Engineer: The target is the antirestriction protein ArdC from Litorivivens, possibly a single domain of it: MIRHFVLLKWNQTLSEEQLTTFNAAYAALPEQVTSIRNIAHGPDKQFYPGNYDYVLMLDFDNKADLDDYVASPAHAELLEKVVGPFLEGWAIAQIEI

The starting nanobody, numbered sequentially along its chain, is: QVQLVESGGGLVQPGGSLRLSCAASGFTSGIVQMGWYRQAPGKQRELVARFNSVGNSNYADSVKGRFTISGDNAKNTVYLQMNSLKPEDTAVYYCNARKIPPGRSGYFDDYWGQGTQVTVSS

Predicted structure:
């Protein structure tokens, strides 16, 4: 199983409404991409300086399912229309579990 | 071919105004942000103003209340109205467009114009 991590840094302070929209868009991903085995997402707790602002974790059976997600319309729409306009930076990582 | 075309720079007296324009061409989709950065001699390039694809804007603290960014999403164009110009605003102003490439994660494509000189001097 492949665990995919995404750390997001915002380019501005988000409104409560914008954050609610982001949370809802991520929560809906498993219904749009059935190969997602597990999901966790939410705003970072800001315990330490230099933290990212938001975290996403997705599990897939294998790399091919991860690649299909990355190429999917659901991923593209989320990035282009929802989170990408507010994104300063991001980081990704994958581990085998 | 992606191109950014800047216009509106020049020489102006303190307290004067200038309007910068930046038009992007050659993009098919995926522009999520456009804006201006500036670089004064001996300084690092810094954000001035940003306009995104959902109509939000933000500003560097040093220009708030004096500069206004606006956009025409149908033309892929952003404008910077610069009012109450100060000698400290003297710099080369660069247009930026930020794209998220399709089918990738963790990457941006950043495109830059060649820059336009703004000089504020008595």

Analyst: All structures and binding effects here are computed predictions, not measurements.

Engineer: Does Val32→Tyr in the binder's CDR1 weaken or strengthen binding?

Analyst: It weakens predicted binding greatly. Val32 rests against the target's Glu80, Gly84 and Pro85, whereas the tyrosine variant has no reliable placement. The ring is probably too large for this spot.

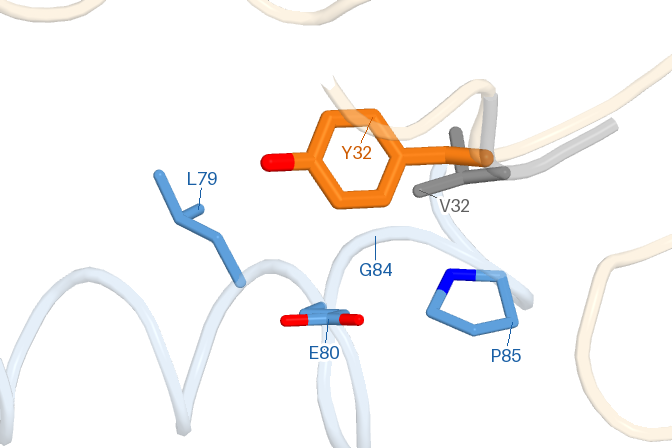
Val32→Tyr near Glu80, Gly84 and Pro85, with old side chains gray, new ones orange and target residues blue. The close-ups each come from a single predicted structure, whose polar contacts are dashed; a bond that most other predictions lack is treated as absent in the text.

Engineer: Can Gly30→Ser/Asn52→Arg/Asn58→Lys/Tyr107→Gly out-bind the parent?

Analyst: No, it is predicted to roughly tie, so the parent stays. In CDR2, Arg52 trades a hydrogen bond to the target's Pro85 backbone for one to Asn11, which Lys58 no longer holds. The binder shifts, gaining CDR3 contacts with target Trp90 and Ile92 but losing its Arg50 salt bridge to Glu88. Gains and losses seem to cancel.

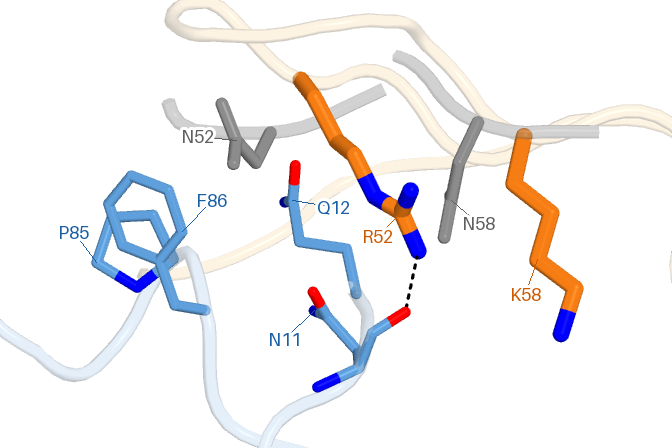
Asn52→Arg/Asn58→Lys near target Asn11, Gln12, Pro85 and Phe86.

Engineer: Is Gly30→Ser/Gln33→Glu/Gly103→Val/Tyr107→Arg predicted to be the better binder?

Analyst: No, predicted worse. Gln33 hydrogen-bonds to the target backbone at Gly84 and Leu87, while Glu33 makes no lasting contact, and the binder shifts. Glutamate cannot donate those bonds, a plausible cause, though four changes share the result.

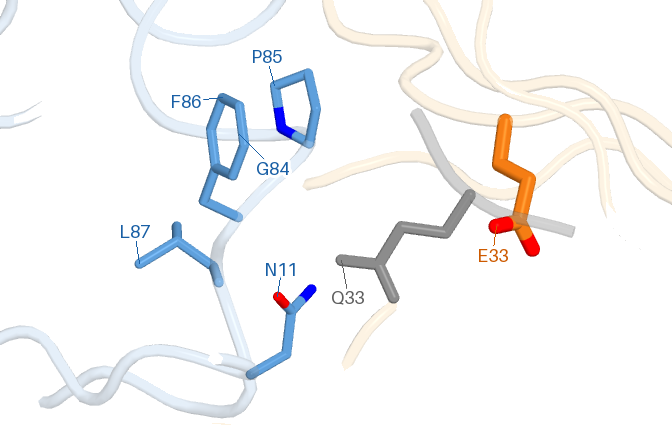
Gln33→Glu near target Gly84, Pro85 and Leu87.

Engineer: Might Ser53→Pro be expected to bind more poorly?

Analyst: No, it should bind better, and it becomes the parent. This CDR2 serine only grazes the target, but proline packs against its Pro85. Binder Gly30 gains a backbone hydrogen bond to Glu80 and Val32 reaches Leu79, although some other contacts, including the Glu88 salt bridge, go. The ring may both add nonpolar surface and steady the loop.

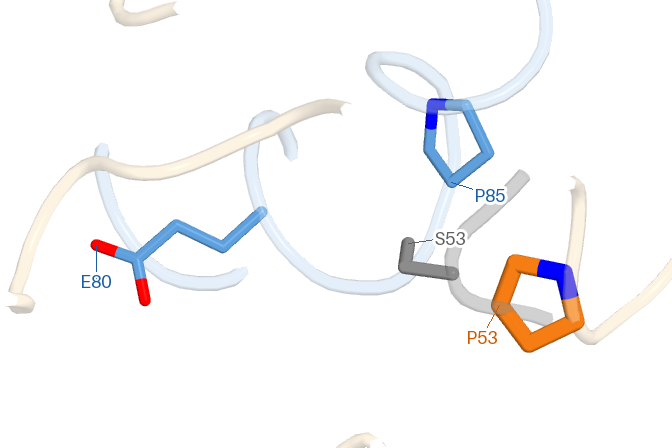
Ser53→Pro near target Glu80 and Pro85.

Engineer: Which way does Val54→Leu/Asn58→Lys/Pro102→Leu/Tyr107→Gly shift affinity?

Analyst: Sharply downward, by prediction. Leu54 still meets the target's Phe86 and adds Pro85, but lacks valine's backbone bond to Gln18. Leu102 reaches target Val70, while binder Pro53 leaves Pro85 and Ile100 leaves Leu87. No single change can be blamed.

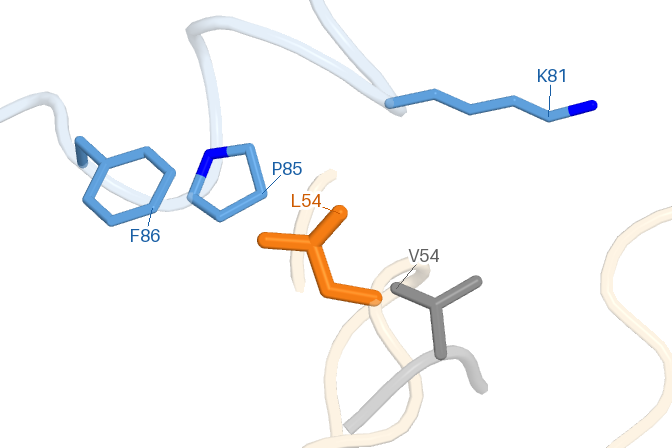
Val54→Leu near target Pro85 and Phe86, with the old binder laid onto the new pose.

Engineer: Does Ile31→Gln/Gly55→Pro/Asn56→Leu/Asn58→Ala weaken or strengthen binding?

Analyst: It weakens modelled binding severely, leaving no dependable pose. In the parent, Gly55 lies near the target's Gln12, Gln18 and Phe86, and Asn56 bonds to Gln12 through its backbone. Proline might distort that turn, but its effect isn't isolated.

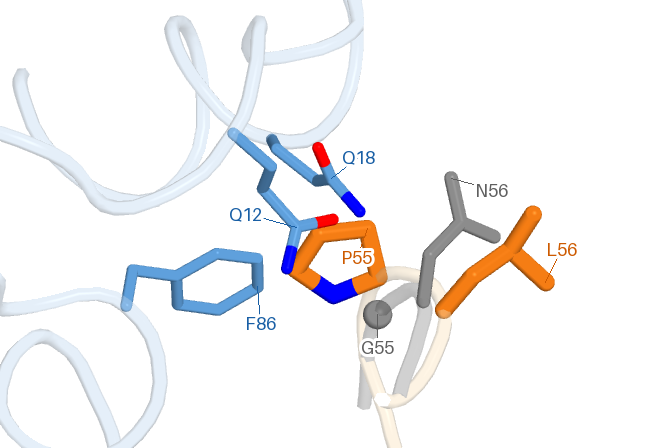
Gly55→Pro/Asn56→Leu near target Gln12, Gln18 and Phe86, with the variant laid onto the parent's pose.

Engineer: Can Ile31→Tyr out-bind the parent?

Analyst: No, it falls short in the prediction. Isoleucine only brushes the target's Glu80, while tyrosine covers Glu80, Gly84 and Pro85. But binder Gly30 loses its bond to Glu80, and Val32 comes off Leu79 and Glu80. The ring appears to displace its CDR1 neighbours.

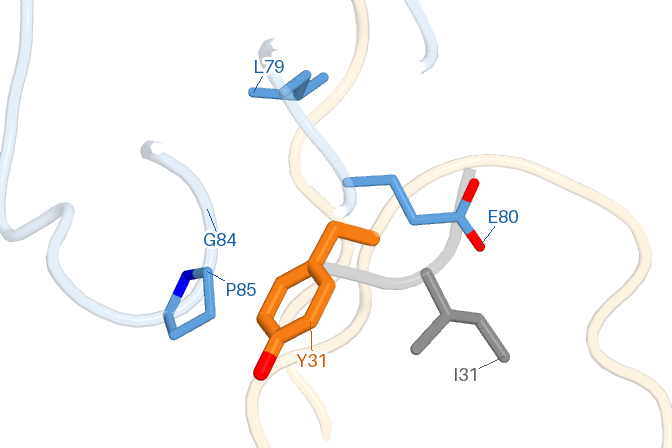
Ile31→Tyr near target Glu80, Gly84 and Pro85.

Engineer: Is Gly106→Phe predicted to be the better binder?

Analyst: No, predicted worse. This CDR3 glycine forms a backbone-to-backbone hydrogen bond with Trp90, on a target strand. Phenylalanine loses it and merely skims Trp90 and Ile92. A side chain probably hinders the close approach that bond needs.

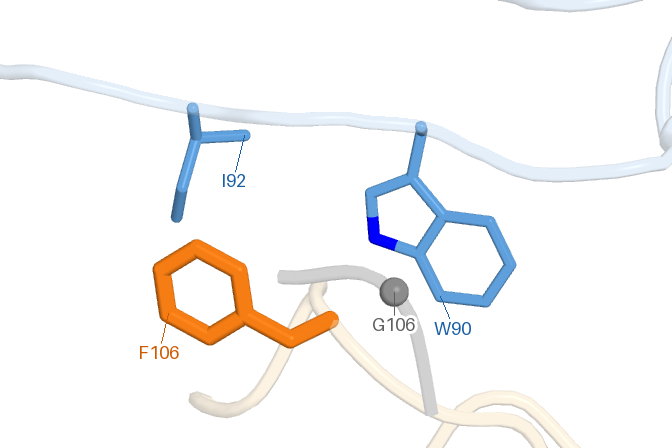
Gly106→Phe near target Trp90 and Ile92.

Engineer: Might Val32→Pro/Pro53→Asp/Gly103→Pro/Gly106→Asn be expected to bind more poorly?

Analyst: Yes, far poorer binding is expected, and the pose is uncertain. The variant replaces residues that contact the target's Leu79, Glu80, Gly84, Pro85 and Trp90, disturbing all three loops at once, so the cause can't be narrowed down.

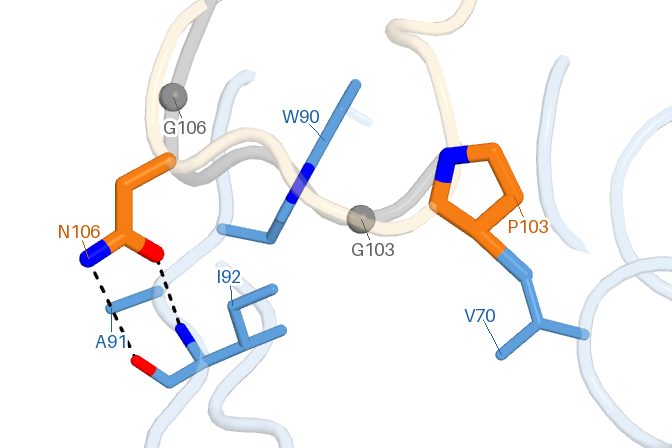
Gly103→Pro/Gly106→Asn near target Val70, Trp90 and Ile92.

Engineer: Where does Val54→Leu/Gly55→Ser/Ser57→Asn/Gly103→Arg move affinity?

Analyst: Upward; predicted affinity rises, and this is the new parent. Both glycines had little contact. Now Ser55 hydrogen-bonds to the target's Gln12 and Gln18 and touches Phe86, while Arg103 forms a salt bridge with Asp67 and lies against Val70. Leu54 stays on Phe86, and position 57 remains out of steady contact. The new polar pairings plausibly help, though the credit is shared.

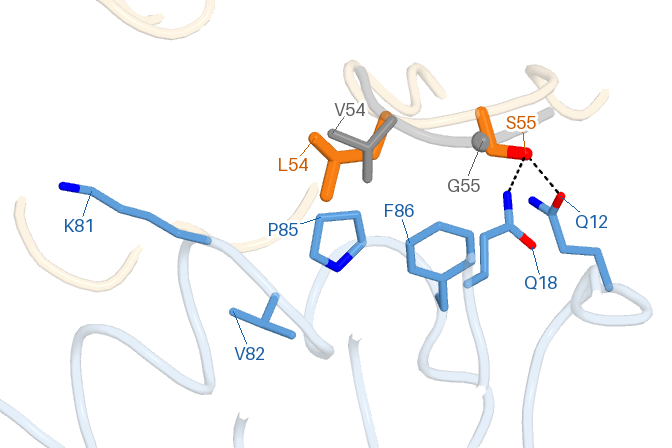
Val54→Leu/Gly55→Ser near target Gln12, Gln18 and Phe86.

Engineer: Does Gly30→Ser alone weaken or strengthen binding?

Analyst: It weakens it, as computed. Glycine bonds to the target's Glu80 through its backbone, and serine bonds there through its side chain instead. With nothing else changing, the contacts don't clearly explain the drop.

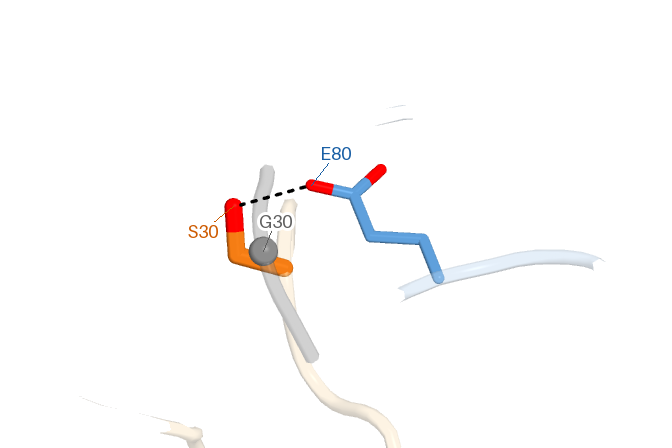
Gly30→Ser near target Glu80.

Engineer: Can Leu54→Glu/Pro101→Glu/Pro102→Ile/Gly106→Asp out-bind the parent?

Analyst: No, it is predicted to fall far short. Positions 54, 101 and 102 lose their packing on the target's Phe86, Trp90 and Val70, respectively. Asp106 gives up the Trp90 backbone bond for contacts with His75 and Leu79. Acidic side chains seem ill suited to these largely nonpolar surfaces.

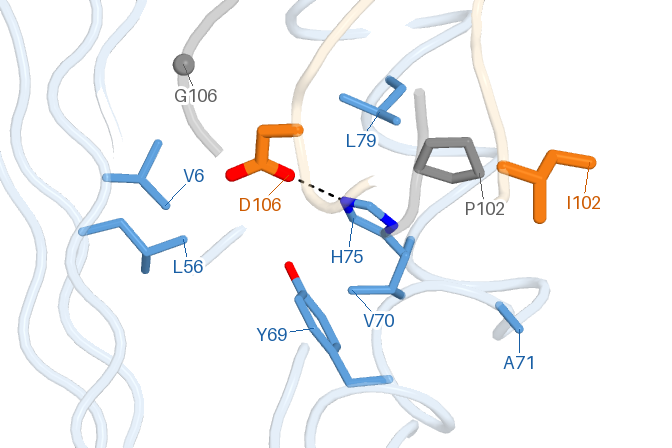
Pro102→Ile/Gly106→Asp near target Val70, His75 and Leu79, with the old binder laid onto the new pose.

Engineer: Is Leu54→Asp predicted to be the better binder?

Analyst: No, predicted far worse, with no trustworthy docking. Leucine lies on the target's Phe86, and a short, charged aspartate is likely costly to bury against that ring.

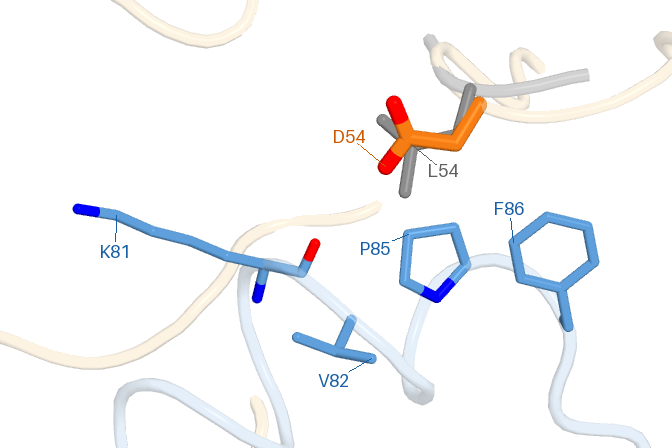
Leu54→Asp near target Pro85 and Phe86, with the variant laid onto the parent's pose.

Engineer: Might Gly106→Thr be expected to bind more poorly?

Analyst: Yes, poorer binding is expected. Threonine touches the target's Ala91 but forfeits the Trp90 backbone bond, and binder Ile100, Pro102 and Arg103 lose packing on Leu87 or Val70. Even a modest side chain seems to unseat CDR3.

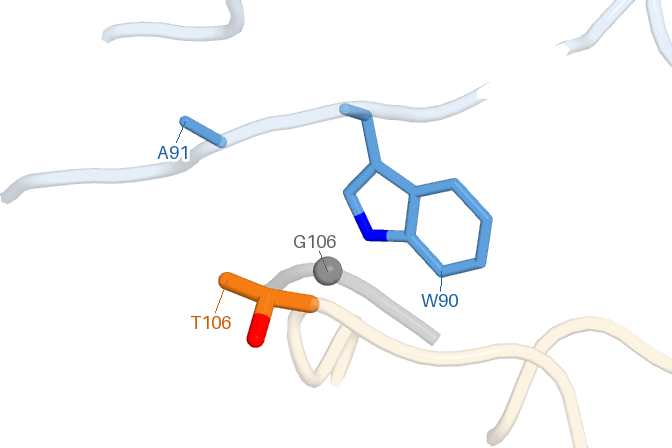
Gly106→Thr near target Trp90 and Ala91.

Engineer: In which direction does Asn58→Met/Ser105→Tyr/Tyr107→Trp/Phe108→Tyr shift affinity?

Analyst: Steeply downward in the prediction. Ser105 bonds to the target's Ile92 backbone, whereas Tyr105 only leans on that residue. Tyr108 keeps Trp90 but swaps packing on Leu87 for a bond to its backbone, and Met58 gains Asn11. Extra bulk may crowd CDR3 along the strand, though no change is isolated.

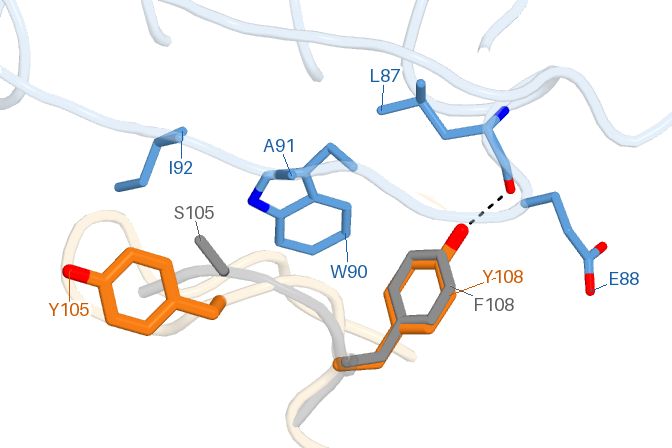
Ser105→Tyr/Phe108→Tyr near target Leu87, Trp90 and Ile92.

Engineer: Does Ile31→Phe weaken or strengthen binding?

Analyst: It weakens predicted binding greatly. Where isoleucine hardly made contact, the ring spreads over the target's Leu79, Glu80, Gly84 and Pro85. Binder Val32 loses Glu80, Asn52 its Pro85 bond, and Pro102 leaves Val70. As with tyrosine, local gains apparently cost contacts elsewhere.

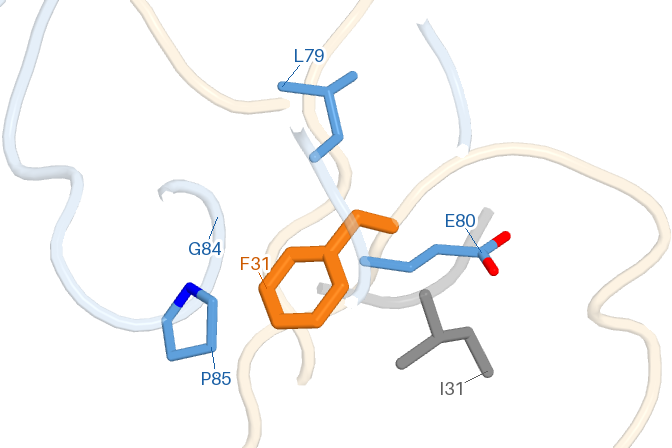
Ile31→Phe near target Leu79, Glu80, Gly84 and Pro85.

Engineer: Can Asn56→Pro out-bind the parent?

Analyst: No, it falls far short in the modelling. The backbone hydrogen bond from position 56 to the target's Gln12 disappears. Proline has no backbone NH and restricts the turn, and either could be responsible.

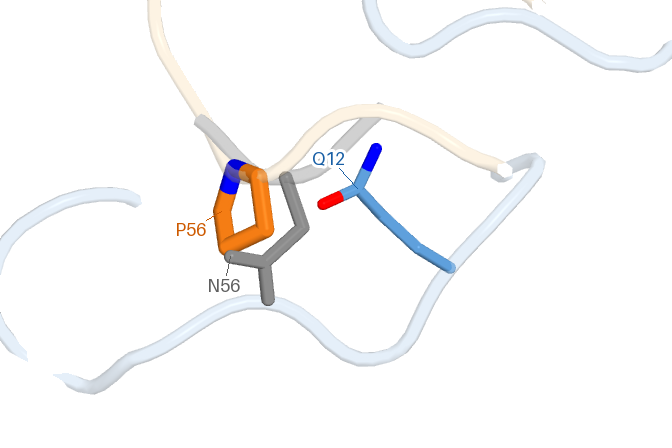
Asn56→Pro near target Gln12.

Engineer: Is Leu54→Gln predicted to be the better binder?

Analyst: No, predicted far worse. Glutamine keeps contact with the target's Phe86 and adds bonds to Gln18 and the Lys81 backbone, but binder Asn52 loses its hold on Pro85. Taken with aspartate and glutamate, this suggests position 54 prefers a nonpolar side chain.

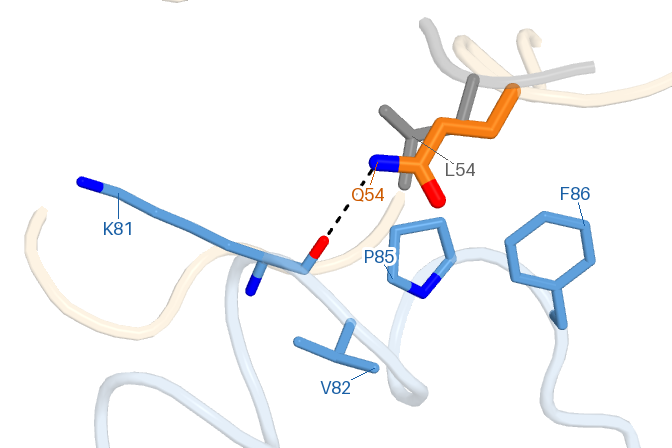
Leu54→Gln near target Lys81, Pro85 and Phe86.

Engineer: Which design is best overall?

Analyst: The one carrying Ser53→Pro/Val54→Leu/Gly55→Ser/Ser57→Asn/Gly103→Arg, predicted to bind far better than the start, with a confidently modelled interface: QVQLVESGGGLVQPGGSLRLSCAASGFTSGIVQMGWYRQAPGKQRELVARFNPLSNNNYADSVKGRFTISGDNAKNTVYLQMNSLKPEDTAVYYCNARKIPPRRSGYFDDYWGQGTQVTVSS

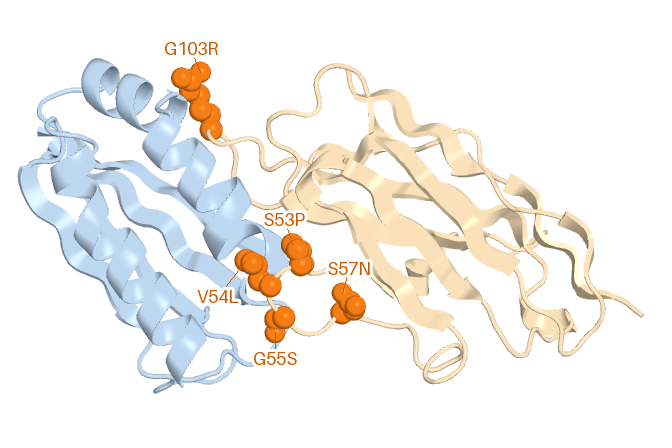
The final complex, with the target pale blue, the binder pale orange and side chains that differ from the start as orange spheres.

Engineer: What does this target want from a binder?

Analyst: At the target's helical stretch from Leu79 to Phe86, the predictions favor compact CDR1 residues, Gly30 and Val32, with Gln33 bonding to the backbone at Gly84 and Leu87. In CDR2 they favor Asn52 and Pro53 against target Pro85, a nonpolar residue at 54 on Phe86, and Ser55 and the Asn56 backbone bonding to the nearby glutamines.

In CDR3, the favored design packs Ile100, Pro101 and Phe108 around target Trp90 and runs Arg104, Ser105 and Gly106 along that strand through hydrogen bonds. Pro102 rests on target Val70, and Arg103 pairs with Asp67.

The predictions disfavor serine at binder position 30, aromatic rings at 31 or 32, polar or acidic residues at 54, proline at 56, and every replacement tried for Gly106. Added contacts tend not to pay when they displace existing backbone hydrogen bonds.